A nanobody against a PDZ domain of rat MAGI-1

The target is a PDZ domain of membrane-associated guanylate kinase, WW and PDZ domain-containing protein 1, from Rattus norvegicus.

Target sequence: DIFLWRKETGFGFRILGGNEPGEPIYIGHIVPLGAADTDGRLRSGDELICVDGTPVIGKSHQLVVQLMQQAAKQGHVNLTVRR

Starting nanobody, numbered sequentially along the chain: QLQLVESGGGLVQAGGSLRLSCTASGFASNMGWFRQGPGKEREFVASISRSGGSTDYADSVKGRFTISRDNAKNTLYLQMNSLKSEDTAVYYCAAVTVRRKPDDYYSDVEVYWGKGTRVTVSS

Binding has not been measured, and every structure and effect described here is a computed prediction.

The first candidate carries R50W in the binder, and the predicted effect is negative. R50 hydrogen-bonds through its backbone to target E8, whereas the tryptophan variant cannot be placed reliably on the target. A backbone bond needs no particular side chain, so this contact does not explain the loss. The starting design remains the running best.

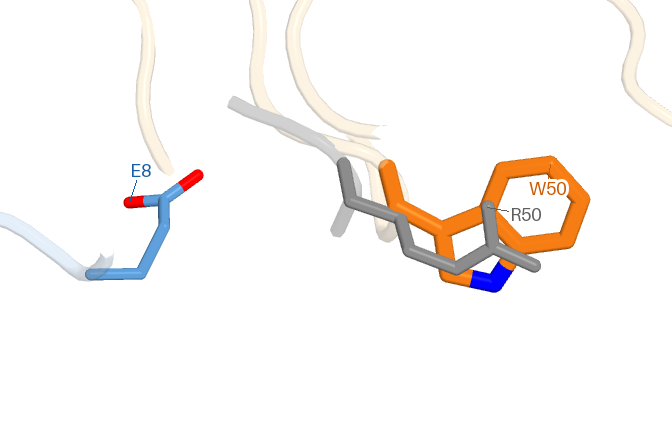
R50W beside target E8, with the old side chain in gray, the new one in orange and the target in blue. Dashes in these pictures mark polar contacts in a single prediction; the text follows the consensus of the predictions, so the two can differ.

Y106E gives a predicted loss and is set aside. Binder Y106 lies against target F13 and R14, on a strand, and against V31 in a loop. With glutamate, the binding mode becomes uncertain. An acid might seem a natural partner for the target's arginine, but it probably cannot replace the broad face that a ring offers to this partly nonpolar patch.

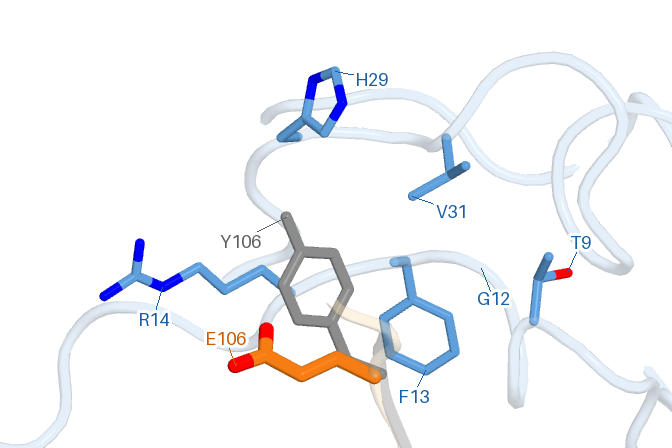
Y106E with target F13, R14, H29 and V31.

With P102R, the prediction is essentially unchanged. Binder P102 has no lasting contact with the target. The arginine brings a positive charge near target R14, and elsewhere binder F44 gains contact with target L33. Repulsion and added packing may offset each other, or both may be minor. The proline stays.

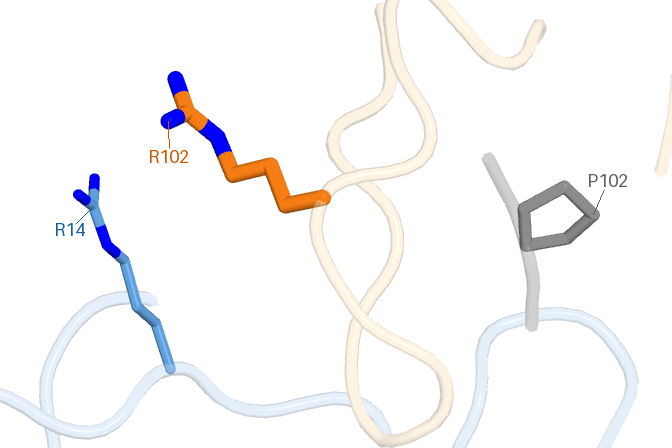
P102R near target R14, with the old binder laid onto the new pose.

The replacement S107Y produces a predicted gain and becomes the running best. Binder S107 rests on target T9, and their backbones share a hydrogen bond. Tyrosine preserves both interactions and extends the packing to target E8 and G10. The likely benefit is fuller coverage of this loop, where glycine leaves the main chain accessible to a flat ring.

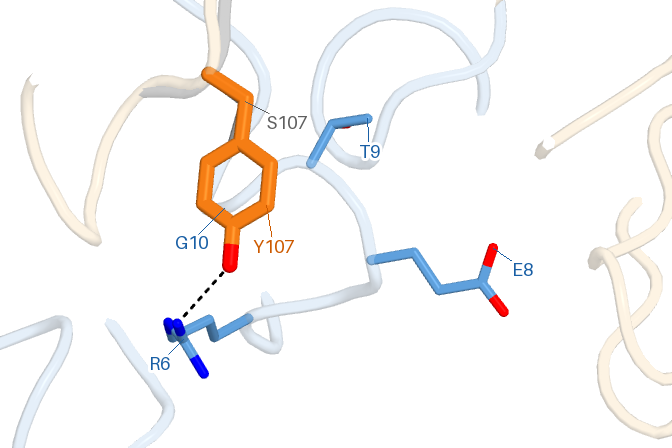
S107Y with target R6, E8, T9 and G10.

For Y106F/Y107L, the predicted effect is strongly negative. In the running best, binder Y106 covers target F13, R14, H29 and V31, while Y107 follows the target loop from E8 to G10. The candidate removes a hydroxyl from the first and the aromatic ring from the second, and it yields no dependable model of the complex. The loss cannot be assigned to either replacement, and both tyrosines are kept.

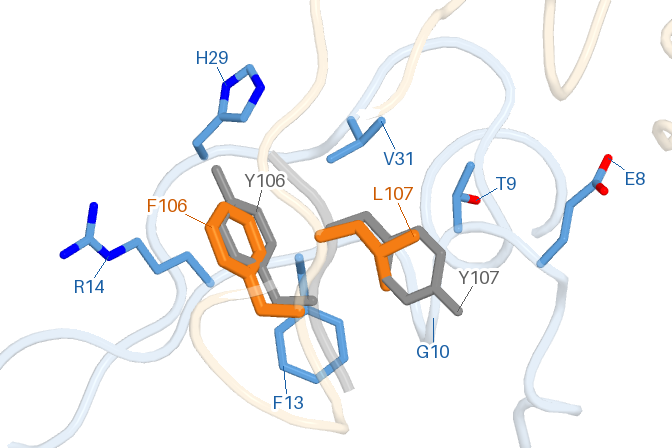
Y106F/Y107L with target E8 to G10, F13, R14, H29 and V31.

A predicted loss follows from Y107N, which is not retained. The binder's position becomes uncertain, so it is unclear whether the backbone bond to target T9 survives. Asparagine is short and polar, and presumably cannot spread over target E8, T9 and G10 as tyrosine does. That reading agrees with the advantage of tyrosine over serine.

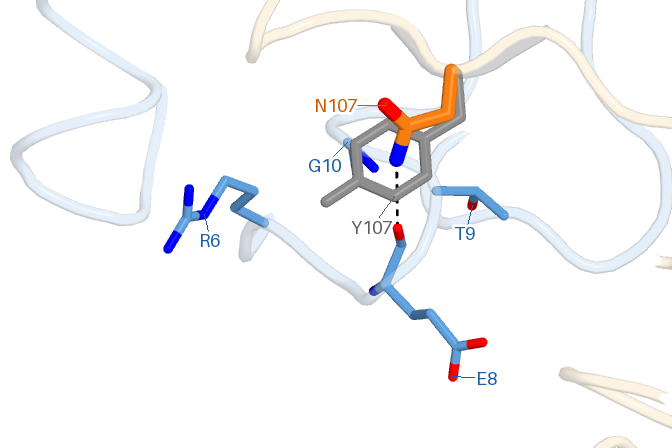
Y107N with target R6, E8, T9 and G10.

Y105F has a negative predicted effect. Binder Y105 pairs its backbone with that of target F11, packs against target F11, I15 and M68, and hydrogen-bonds to the backbone of I15. Phenylalanine lacks only the hydroxyl, yet the variant has no well-defined placement. This suggests that the hydroxyl fixes the ring among its nonpolar neighbours by tying it to the target's main chain. Tyrosine stays.

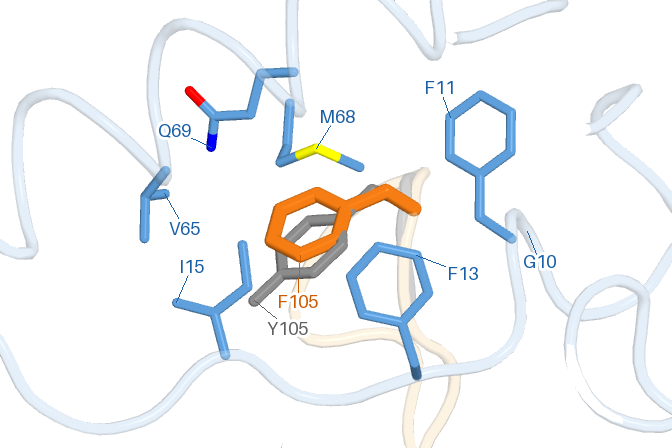
Y105F among target F11, I15, V65, M68 and Q69.

The candidate with D103L is about level with the running best in the prediction. Binder D103 touches and hydrogen-bonds to Q69 on a target helix. Leucine gives up that bond and lies against target V65 and Q69, while the backbones of binder D104 and Y105 take up bonding to Q69. Target R6 loses its bond to the D104 backbone, but also the nearby like charge of binder K101. These exchanges appear to balance, and aspartate is retained.

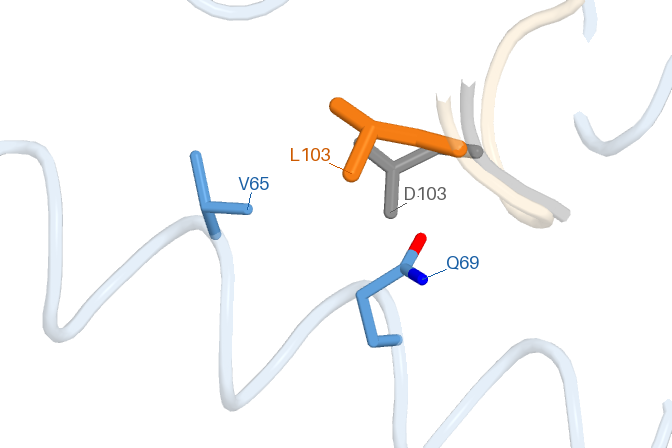
D103L beside target V65 and Q69.

K101P/Y105W brings a large predicted loss and is dropped. Removing binder K101 takes a positive charge away from target R6, but proline also restricts the loop's backbone. Tryptophan may be too bulky for the site that Y105 occupies among target F11, I15 and M68, and it lacks the hydroxyl. The modelled complex is unreliable, and the two effects cannot be separated.

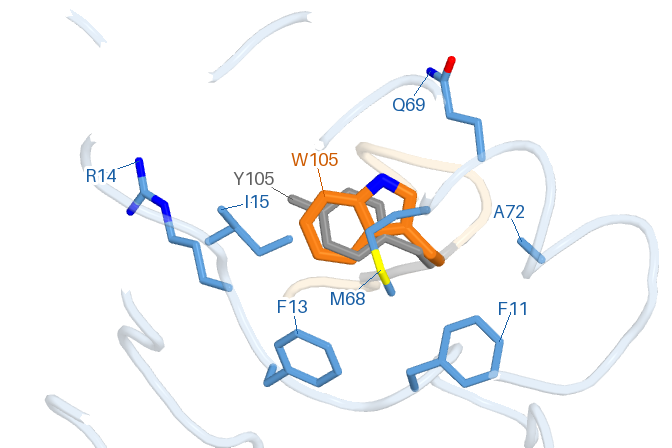
Y105W among target F11, F13, R14, I15 and M68.

The predicted effect of S29N/V98I is positive, and both replacements enter the running best. Binder residue 29 only grazes target E8, whether it is serine or asparagine. V98 has no persistent contact, while the longer isoleucine just reaches target E8 and T9. Binder K101 also no longer sits close to target R6. Added packing or reduced repulsion could contribute, but the changes are subtle and neither replacement can be credited alone.

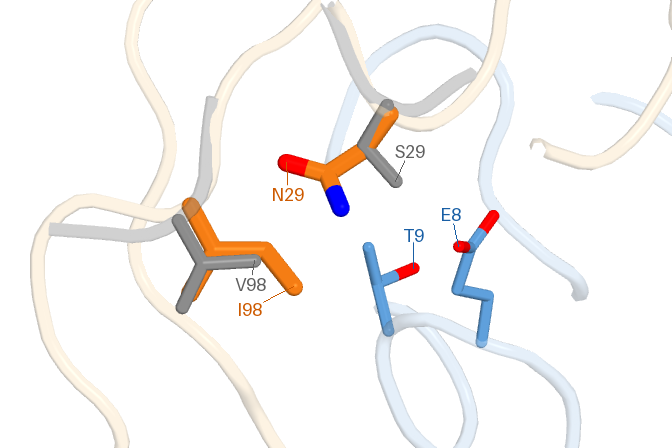
S29N/V98I with target E8 and T9.

Y106D leads to a large predicted loss, leaving the running best as it is. The binder ring that spans target F13, R14, H29 and V31 gives way to a short, charged side chain, and no trustworthy pose emerges. As with glutamate, the likely problem is lost packing, together with the cost of drawing a carboxylate out of water. The presence of target R14 rescues neither acid.

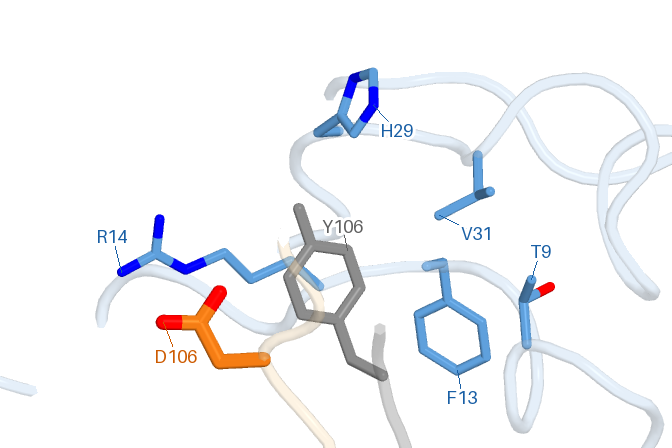
Y106D laid onto the earlier design's pose, with target F13, R14, H29 and V31.

Combining N29Y/Y105N has a strongly negative predicted effect, and neither replacement is kept. Binder N29 merely brushes target E8, whereas Y105 is closely engaged with target F11, R14, I15 and M68. The variant's arrangement on the target is unresolved. Removal of the ring at 105 is the more plausible cause, although the added bulk at 29 cannot be excluded.

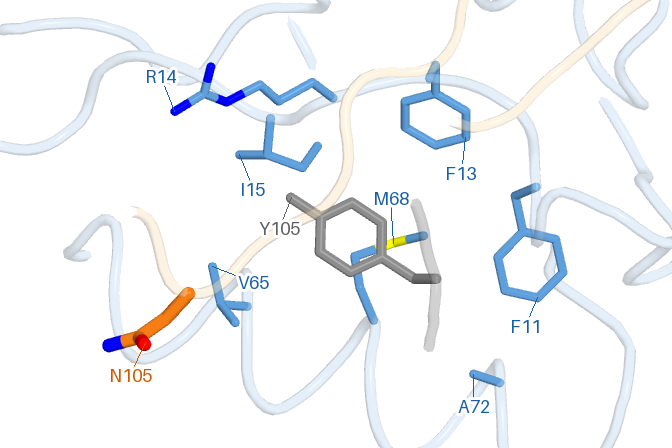
Y105N laid onto the earlier design's pose, with target F11, R14, I15 and M68.

Y105F, now made in the design containing N29 and I98, gives a predicted loss and is again rejected. This time the contacts can be read. Binder F105 forms backbone bonds with target F11 and G12 and still meets F11, I15 and M68, but it trades contact with target R14 for V65 and Q69 on the helix. The bond to the I15 backbone is gone, and binder D103 loses its hold on target Q69. Without its hydroxyl, the ring seems to settle differently, at a cost that the new contacts do not repay.

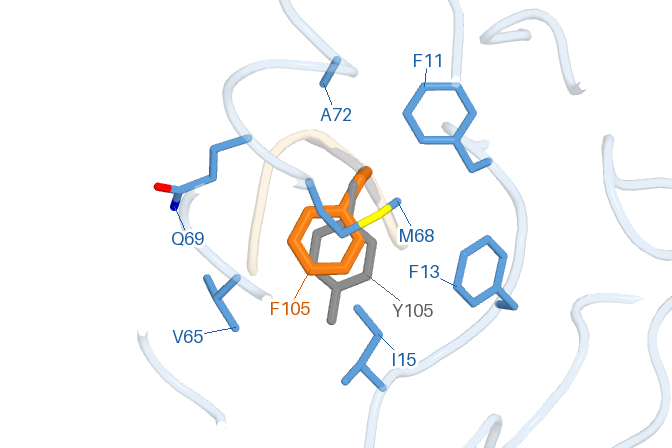
Y105F with target F11, I15, V65, M68 and Q69.

With D56E/Y107N comes a large predicted loss. Binder E56 keeps the salt bridge to target K7 and the packing against T38, but lacks aspartate's hydrogen bond to T38. Binder N107 touches target T9 and bonds to the E8 backbone, giving up tyrosine's backbone pairing with T9, its packing against E8 and the bond it makes to target R6 in the running best. Binder D103 and D104 also release target Q69 and R6, respectively. Y107N was unfavorable alone in an earlier design, but the share due to D56E is unknown. Neither is carried forward.

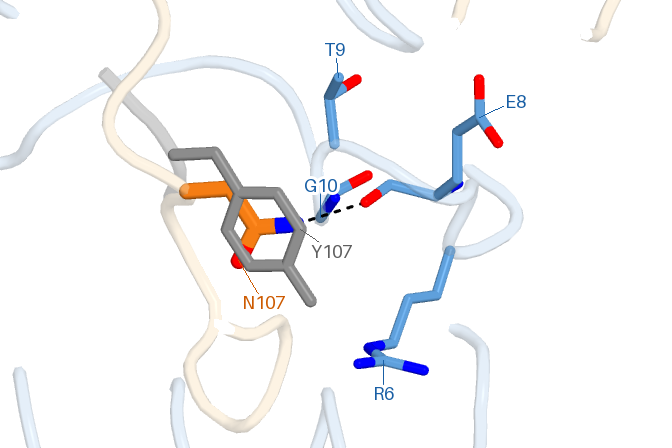
Y107N beside target R6, E8, T9 and G10.

For D104Y, the predicted effect is negative, so aspartate remains. Binder D104 bonds through its backbone to target R6, while tyrosine only skims target R6, G10, Q69 and A72. The backbone of binder Y105 gains a bond to target Q69, but binder D103 loses its contacts there and binder N30 stops packing against target E8. The ring apparently disturbs its neighbours without finding a snug site of its own.

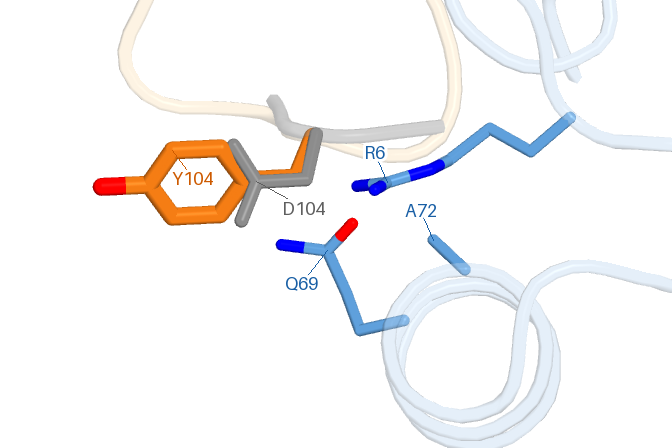
D104Y with target R6, Q69 and A72.

N30T yields a predicted gain and joins the running best. Binder N30 lies against target E8 and L33 and bonds to the L33 backbone. Threonine still touches L33, but directs its hydrogen bonding to E8, using both backbone and side chain. Elsewhere, binder F44 gains contact with target L33, and binder D56 loses its hydrogen bond to target T38. Threonine probably suits this spot because it offers a hydroxyl and a methyl group between an acidic and a nonpolar residue.

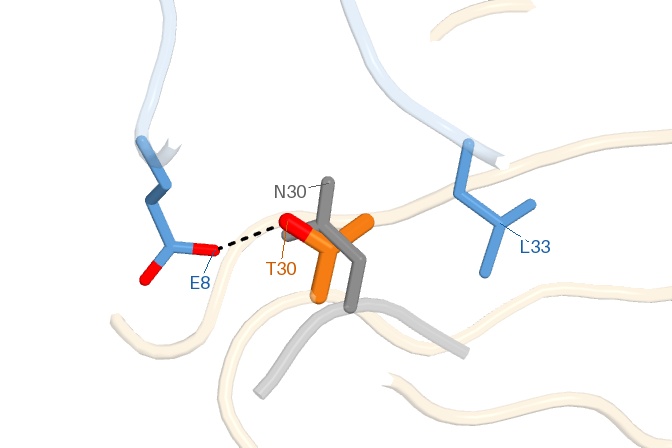
N30T with target E8 and L33.

The candidate bearing Y105L shows a predicted loss and is not adopted. Leucine contacts only the target helix, at V65, M68 and Q69, abandoning tyrosine's interactions with target F11, R14 and I15. Binder D103 parts from target Q69, and binder Y106 from target V31. New packing of binder I98 and Y107 against target T9 and G10, respectively, does not compensate. Hydrophobicity alone appears insufficient at 105.

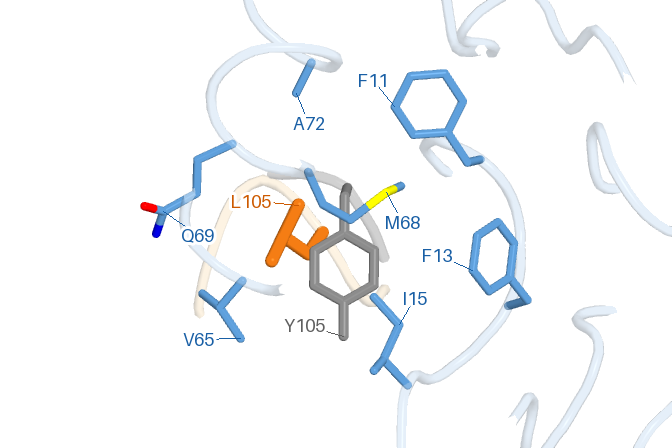
Y105L among target F11, I15, V65, M68 and Q69.

P102V produces a large predicted gain and is kept. Where the binder's proline has no stable contact, valine lightly touches target R14, and binder Y107 exchanges packing against target E8 for G10. These small changes do not explain the size of the gain. Valine may let the loop adopt a more suitable shape, although removing proline is unlikely to be the whole reason, since arginine made no clear difference in the starting design.

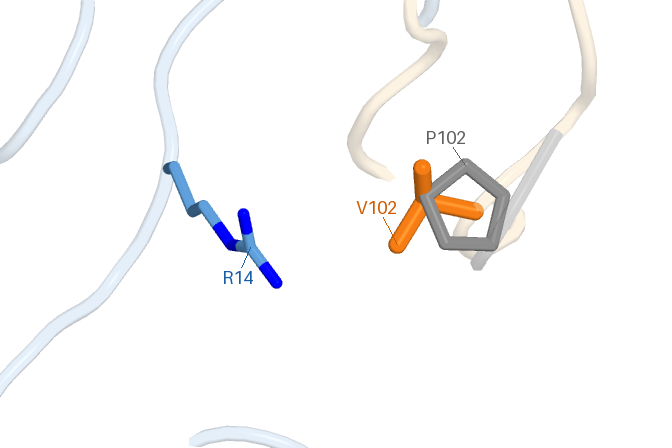
P102V beside target R14.

The best design overall carries S29N/N30T/V98I/P102V/S107Y. It represents a large predicted gain over the start, and its interface is modelled with confidence.

Final sequence: QLQLVESGGGLVQAGGSLRLSCTASGFANTMGWFRQGPGKEREFVASISRSGGSTDYADSVKGRFTISRDNAKNTLYLQMNSLKSEDTAVYYCAAVTIRRKVDDYYYDVEVYWGKGTRVTVSS

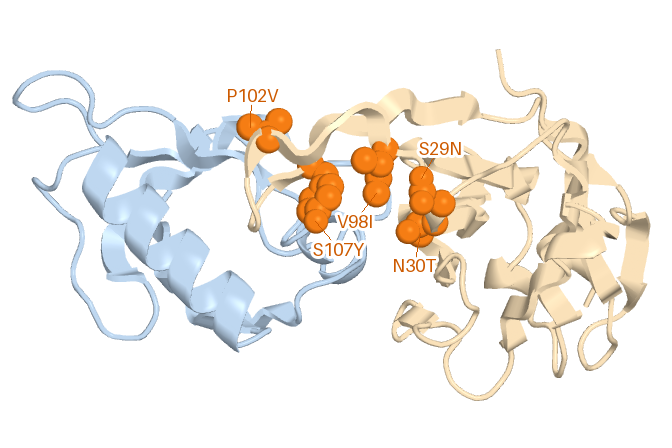
The whole final complex, with the target in pale blue, the binder in pale orange and the side chains that differ from the start as orange spheres.

Against this target, the predictions favor a binder built around tyrosines at 105, 106 and 107. Position 105 needs a ring that fits among target F11, I15 and M68 and a hydroxyl that reaches the I15 backbone, while its own backbone pairs with F11. Position 106 is suited by a broad aromatic face over target F13, R14, H29 and V31. At 107, tyrosine covers the target loop around T9 and pairs with its backbone, and is preferred to serine or asparagine.

Around this core, the predictions favor threonine at binder position 30, between target E8 and L33, and valine at 102, for reasons the contacts leave open. Binder N29 and I98 are supported only as a pair. The best model also keeps binder D56 in a salt bridge with target K7, and sets the nonpolar binder residues F34, F44, V96, V109 and V111 against the target loop from V31 to L33, although their individual contributions are untested. Binder position 103 accepts either aspartate or leucine beside target Q69.

The changes to avoid in the binder, according to the predictions, are an acid at 106, a purely hydrophobic substitute at 105, a small polar residue at 107, and bulky rings such as tryptophan at 50 or tyrosine at 104, where the existing residues have met the target through their backbones.